Edits to an antibody Fv against a Ground-like domain-containing protein from Spirurina

The binder, an antibody Fv, covered one face of a helix and the loop leading into it on a Ground-like domain-containing protein from Spirurina. Nothing was measured in the laboratory: every structure and effect was computed. Numbering runs sequentially along each chain, and binder residues are marked heavy or light.

Target sequence: MRRPVVSATPASTTSTQTARKARGAVTISENKCNSIILEDLLTKNINETDPVASKRAIHKAAQEQVNDAVIDIICSDAGFTYIVSTSEYCEAQKEKVICFIYKKP

Starting design: VH: QVQLQQSGDDLVKPGASVKLSCKASGYTFTDYAIDWIKQRPGQGLEWIGRIFTRSGSTYYNEIFKGKATLTVDISSSTAYIQLSSLSSEDSAVYFCARPTQTPYNFDYWGQGTSVTVSS VL: DIQMTQSPASLSASVGETVTITCRTSGDIFNNLAWYQQKQGKSPQLLVYNADNLADGVPSRFSGSGSVTQYTLKISSLQPEDFGNYYCQHTYNKPYTFGGGTKVEIK

Initially, heavy F52 lay along the helix, heavy Y104 sat at its junction with the loop, and heavy R50 and light K94 paired with target E39. Each variant was made from the best design so far, called the working design.

(1) The predicted effect of heavy D31E, light N32D and light N93E on binding, judged against the starting design, was a large reduction. Light N32 had hydrogen-bonded to the backbone of target E30 and N31, while the other two positions were peripheral. No reliable pose emerged. Added negative charge may have suited this acidic surface poorly, but the edits were not separated.

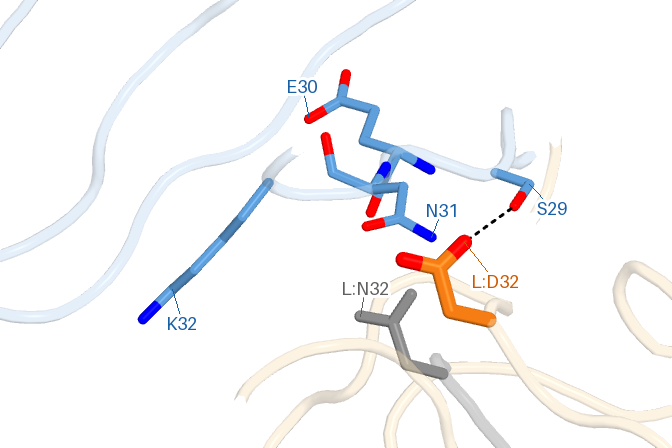
Light N32D beside target S29 to K32, with the old side chain gray, the new one orange and target residues blue. Dashes in these pictures mark polar contacts in a single prediction; the text goes by what most predictions agree on, which may be fewer bonds.

(2) The computed effect of light F30R on binding was favorable. The phenylalanine had only grazed target S29 and E30. In a shifted pose, arginine rested against target T16 and E30, forming a salt bridge and a backbone hydrogen bond with the latter, while light N50 reached target S29. Complementary charge probably helped, and the edit was carried forward.

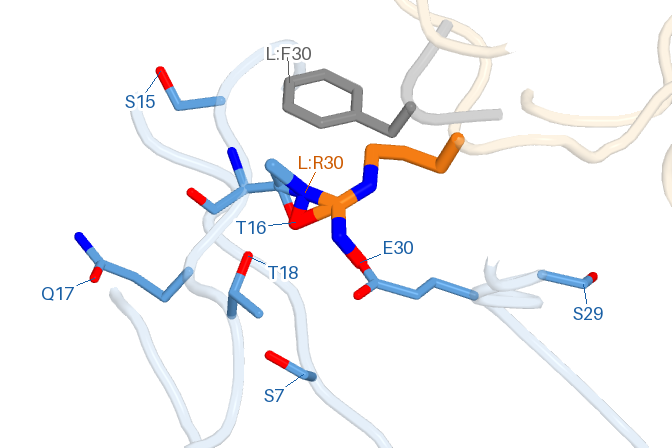
Light F30R near target T16, S29 and E30.

(3) The heavy D31G variant was predicted to lose affinity. Marginal contact with target I36 disappeared, as did the distant bonds between light R30 and target E30. Glycine may have loosened its loop in this background, though the local contact explained little.

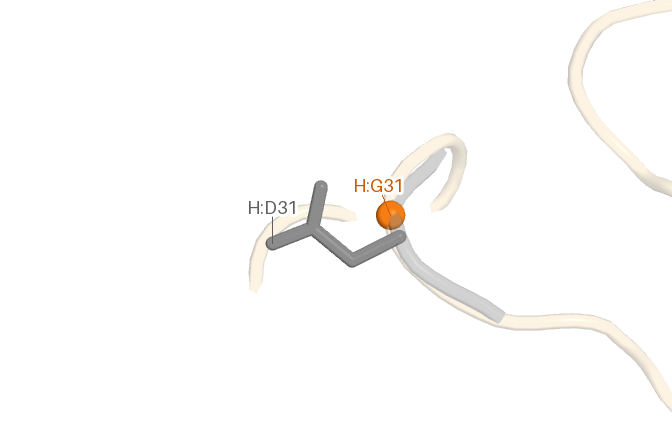
Heavy D31G, with no target residue close enough to draw.

(4) Introducing heavy F52L was predicted to lower binding sharply. The ring had spanned target I36, E39, D40 and T43, and with leucine the Fv could not be placed reliably. Hydrophobicity alone seemed insufficient where a broad, flat side chain had covered successive helical turns.

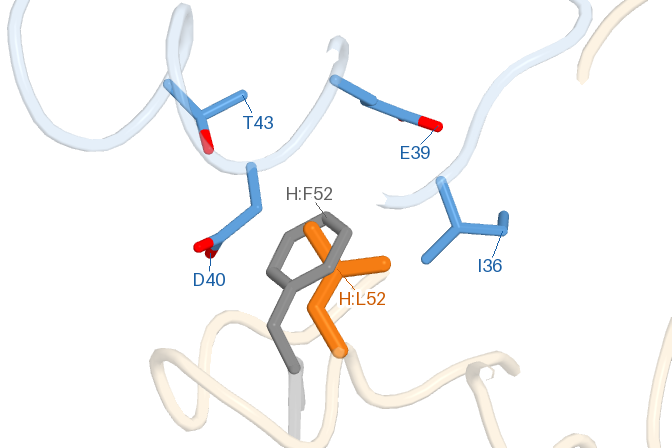
Heavy F52L with target I36, E39, D40 and T43.

(5) Judged against the working design, the modelled effect of heavy Y104Q with light Y92Q on binding was a reduction. Heavy Y104 had contacted target C33, I36 and E39, hydrogen-bonding to E39 and the S35 backbone, while light Y92 lay against target K32. Both glutamines made only glancing contact, and light R30 lost its bonds to target E30. Lost aromatic packing was a plausible cause, at either position or both.

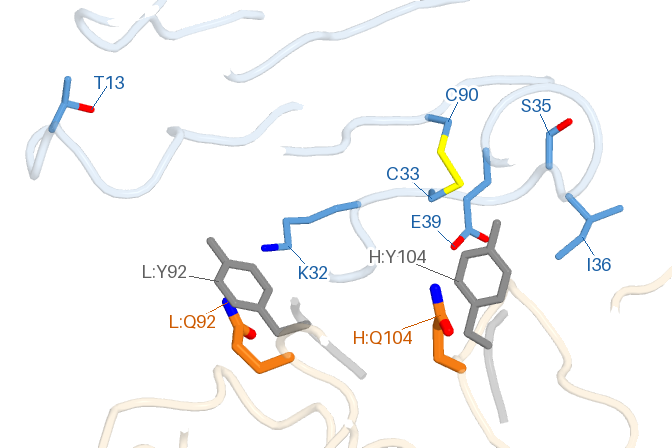
Heavy Y104Q and light Y92Q near target K32, C33, S35, I36 and E39.

(6) The predicted effect of light R30Y on binding was strongly detrimental. The arginine's salt bridge to target E30 was unavailable to a neutral tyrosine, and no dependable pose remained. This supported a preference for positive charge beside that glutamate.

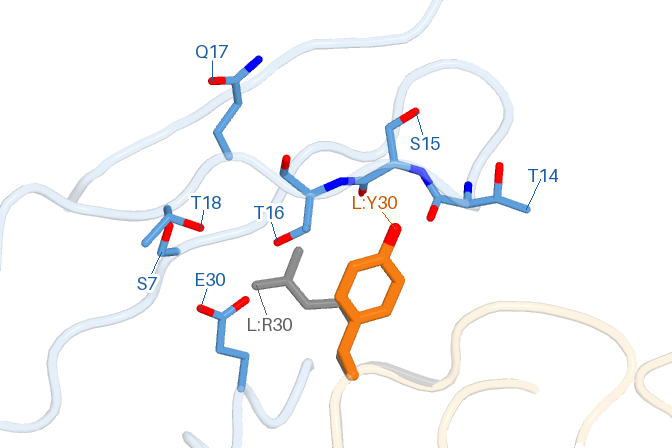
Light R30Y, overlaid on the earlier pose, near target T16 and E30.

(7) The heavy R50Q variant was expected to lose affinity. Glutamine gave up the salt bridge to target E39 and found no lasting partner. New contacts from heavy S55 and Q101 did not compensate, and light R30 again lost its bonds to target E30. Light K94 alone was apparently an insufficient partner for target E39.

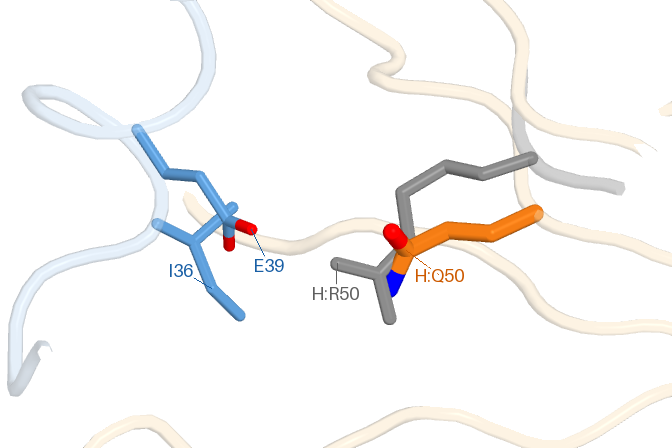
Heavy R50Q with target I36 and E39.

(8) Introducing heavy S55A and light R30S greatly lowered predicted binding. The edits removed the hydroxyl that bonded to target D40 and the charge that paired with target E30, and the binding mode became uncertain. Either loss at these acidic residues could have been responsible.

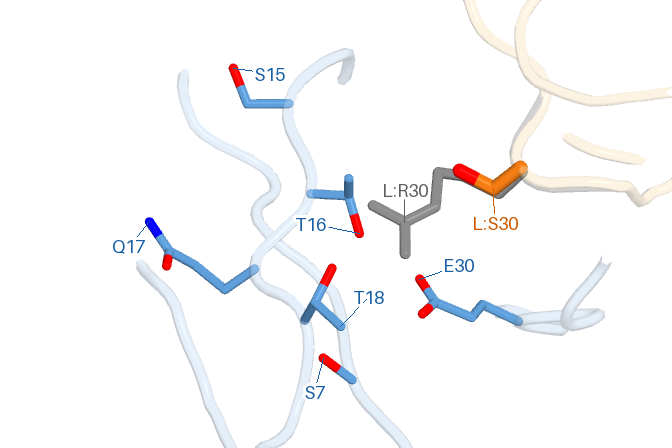
Light R30S, overlaid on the earlier pose, near target T16 and E30.

(9) Relative to the working design, the computed effect of heavy R54Y with light D28T on binding was an improvement. Heavy R54 had merely brushed target I37 and D40, whereas tyrosine settled against target Q65. Light position 28 made no steady contact before or after. As the pose shifted, hydrogen bonds formed from heavy S55 to target D40 and from light N93 to target K32, although light R30 lost its bonds to target E30. New packing or reduced negative charge may have helped, and both edits were kept.

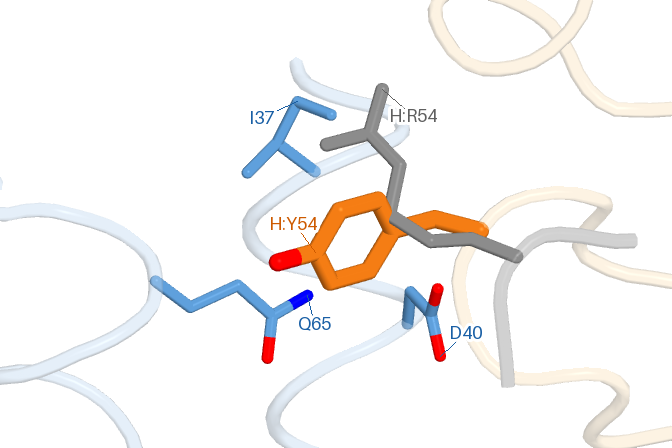
Heavy R54Y with target I37, D40 and Q65.

(10) The modelled effect of light N32T on binding was detrimental. Asparagine had hydrogen-bonded to target N31 and the E30 backbone, which threonine scarcely reached. The bond from light N93 to target K32 also disappeared. The shorter, branched side chain probably could not reproduce the amide's geometry.

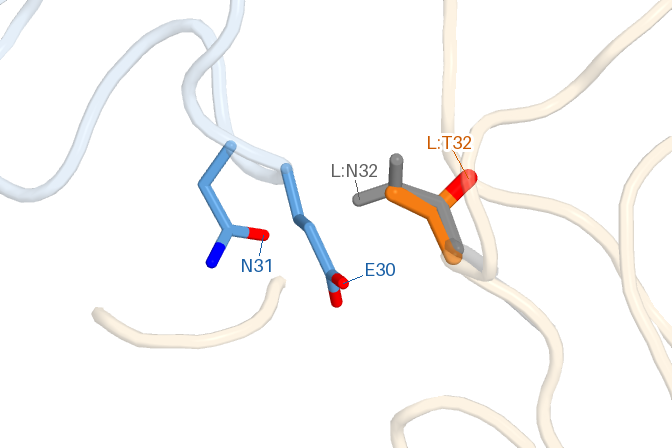
Light N32T with target E30 and N31, the earlier binder overlaid on the new pose.

(11) The heavy Y104L variant was predicted to lose much of its affinity. Tyrosine had fitted against target C33, S35, I36 and E39, with hydrogen bonds to E39 and the S35 backbone. Leucine, with neither ring nor hydroxyl, gave no trustworthy pose. Together with variant 5, this suggested that the junction needed both aromatic bulk and polarity.

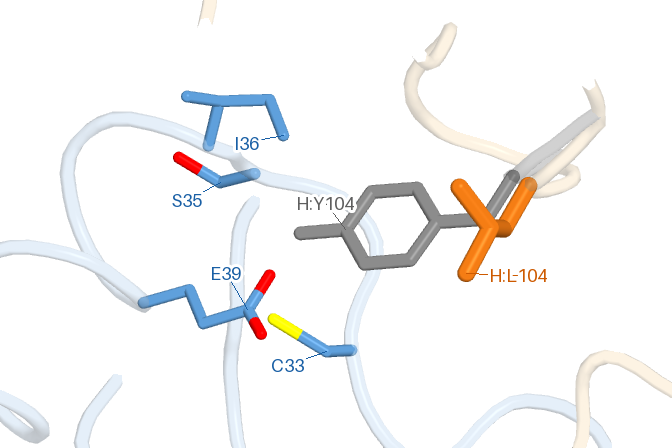
Heavy Y104L, overlaid on the earlier pose, with target C33, S35, I36 and E39.

(12) Introducing heavy S57A raised predicted binding. Serine had sat loosely beside target D40, T43 and K44, while alanine nestled against the latter two, its methyl presumably suiting their nonpolar portions. The pose shifted, bringing heavy S55 against target K44 and heavy P99 against target I36, at the cost of a hydrogen bond from heavy T102 to the target N34 backbone. The edit entered the working design.

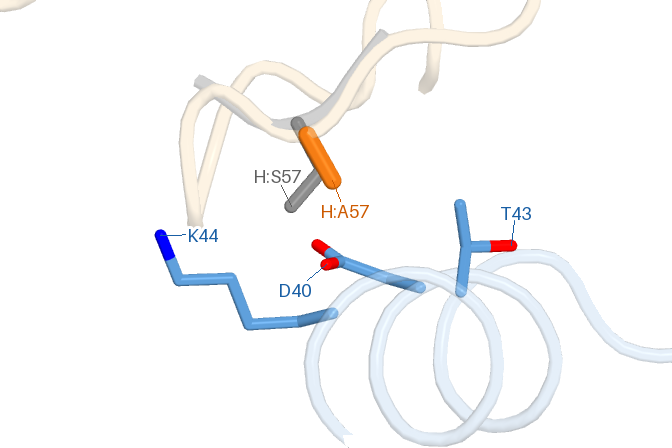
Heavy S57A with target D40, T43 and K44.

(13) The predicted effect of heavy P99I, heavy P103T and light N93D on binding, compared with the working design, was an improvement. Light N93 by then only skimmed target K32, whereas aspartate formed a salt bridge with it. Heavy I99 maintained packing against target I36, and heavy position 103 remained without steady contact. Backbone hydrogen bonds appeared from heavy Q101 to target I36 and from heavy S55 to target K44. The charge pair or a loop freed of two prolines could have contributed, and all three edits were retained.

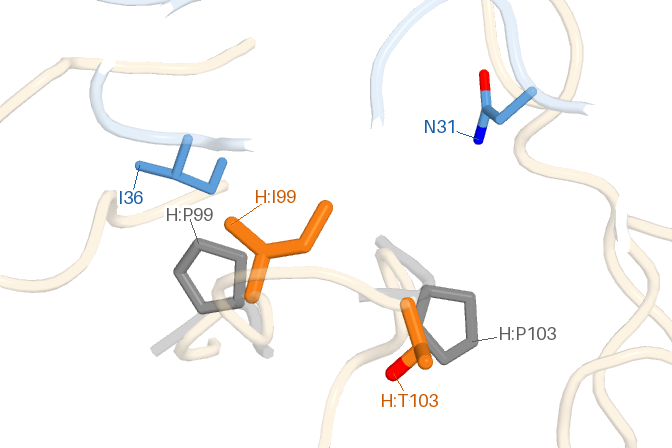
Heavy P99I and P103T with target N31 and I36.

(14) The computed effect of heavy G56E on binding was neutral. Neither residue engaged the target steadily, which probably explained why an added acid was tolerated. The working design kept glycine.

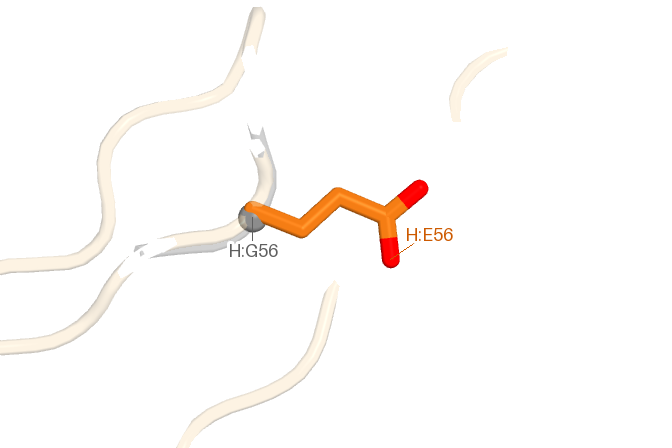
Heavy G56E, with no target residue near enough to show.

(15) The variant with heavy Y54F, heavy A57N and light Y92F was expected to lose affinity. The ring at heavy position 54 left target Q65 for I36, I37 and D40. Heavy N57 hydrogen-bonded to target D40 and T43, where alanine had offered only packing, and light F92 sat closer against target K32 than tyrosine had. However, heavy F52 lost target T43 and heavy S55 lost target K44, so the new contacts may have displaced more useful ones.

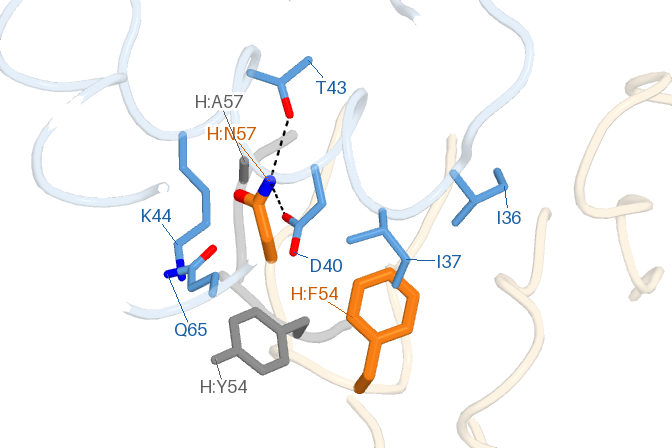
Heavy Y54F and A57N with target I36, I37, D40, T43, K44 and Q65.

(16) Introducing heavy Y54L, light R30Y and light T91Y lowered modelled binding. Heavy L54 lost the packing against target Q65, and light Y91 lost the backbone hydrogen bond to target N31. Light R30 had by then regained its salt bridge and backbone bond to target E30, but tyrosine preserved only packing. The direction agreed with variant 6, although the loss was smaller and could not be assigned to one edit.

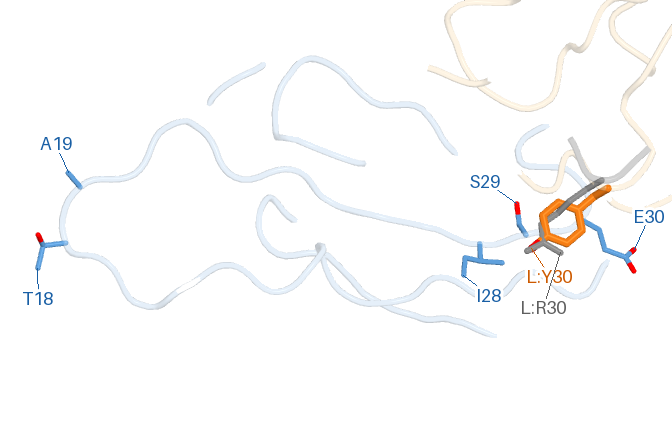
Light R30Y near target T18, A19, S29 and E30.

(17) Judged against the current working design, the predicted effect of heavy D31G on binding was neutral. Aspartate and glycine both grazed target I36, and the edit was not adopted. The contrast with variant 3 suggested that its cost depended on the rest of the interface.

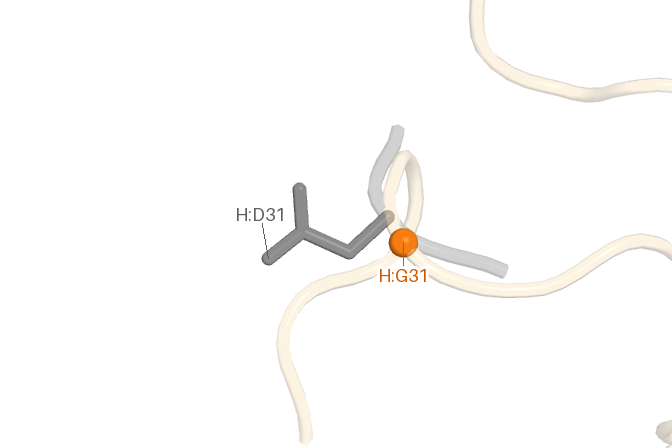
Heavy D31G, with no target residue within drawing distance.

(18) The computed effect of heavy R50P, heavy F52L and light N50R on binding was severely detrimental. The original residues had supplied, respectively, a salt bridge to target E39, a ring across the helix and packing against target S29. No credible pose was obtained. Heavy F52L alone had done similar damage in variant 4, leaving the roles of the other edits unresolved.

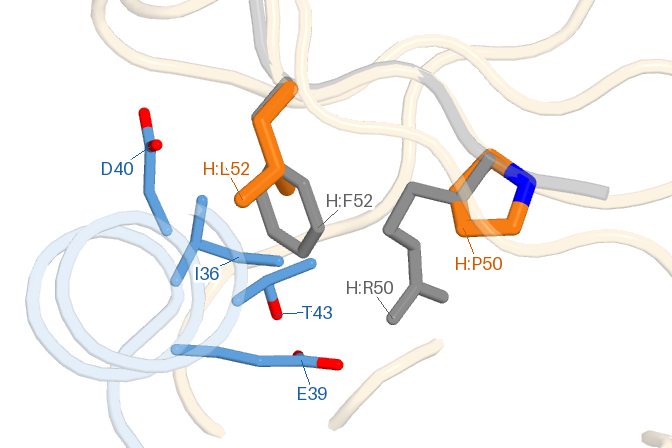
Heavy R50P and F52L, overlaid on the earlier pose, with target I36, E39, D40 and T43.

The best design overall was variant 13, carrying heavy R54Y, S57A, P99I and P103T with light D28T, F30R and N93D. It was predicted to bind far better than the starting design, with a confidently modelled interface.

Final design: VH: QVQLQQSGDDLVKPGASVKLSCKASGYTFTDYAIDWIKQRPGQGLEWIGRIFTYSGATYYNEIFKGKATLTVDISSSTAYIQLSSLSSEDSAVYFCARITQTTYNFDYWGQGTSVTVSS VL: DIQMTQSPASLSASVGETVTITCRTSGTIRNNLAWYQQKQGKSPQLLVYNADNLADGVPSRFSGSGSVTQYTLKISSLQPEDFGNYYCQHTYDKPYTFGGGTKVEIK

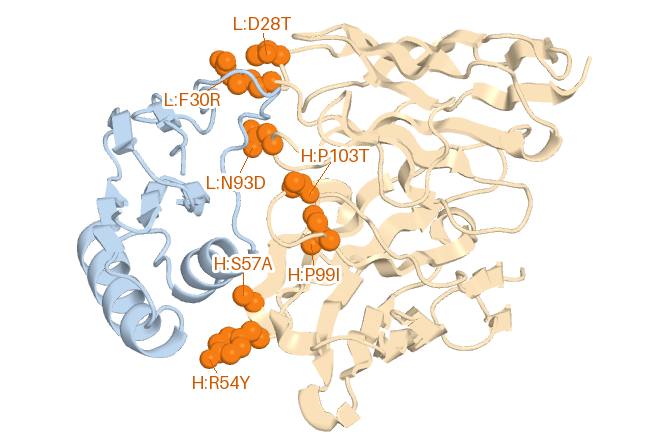
The final complex, with the target pale blue, the binder pale orange and side chains that differ from the start as orange spheres.

On the target helix, the predictions favored two aromatic anchors: phenylalanine at heavy 52, across target I36, E39, D40 and T43, and hydrogen-bonding tyrosine at heavy 104, at the junction with the loop. A small nonpolar residue suited heavy 57, against target T43 and K44. Arginines at heavy 50 and light 30 matched target E39 and E30, and an amide at light 32 matched the loop around target N31. Tyrosine at heavy 54, facing target Q65, and aspartate at light 93, facing target K32, were favored only within combined edits. The predictions argued against replacing either anchor with leucine, neutralizing either arginine, shortening light 32, or adding contacts at the expense of existing helix packing.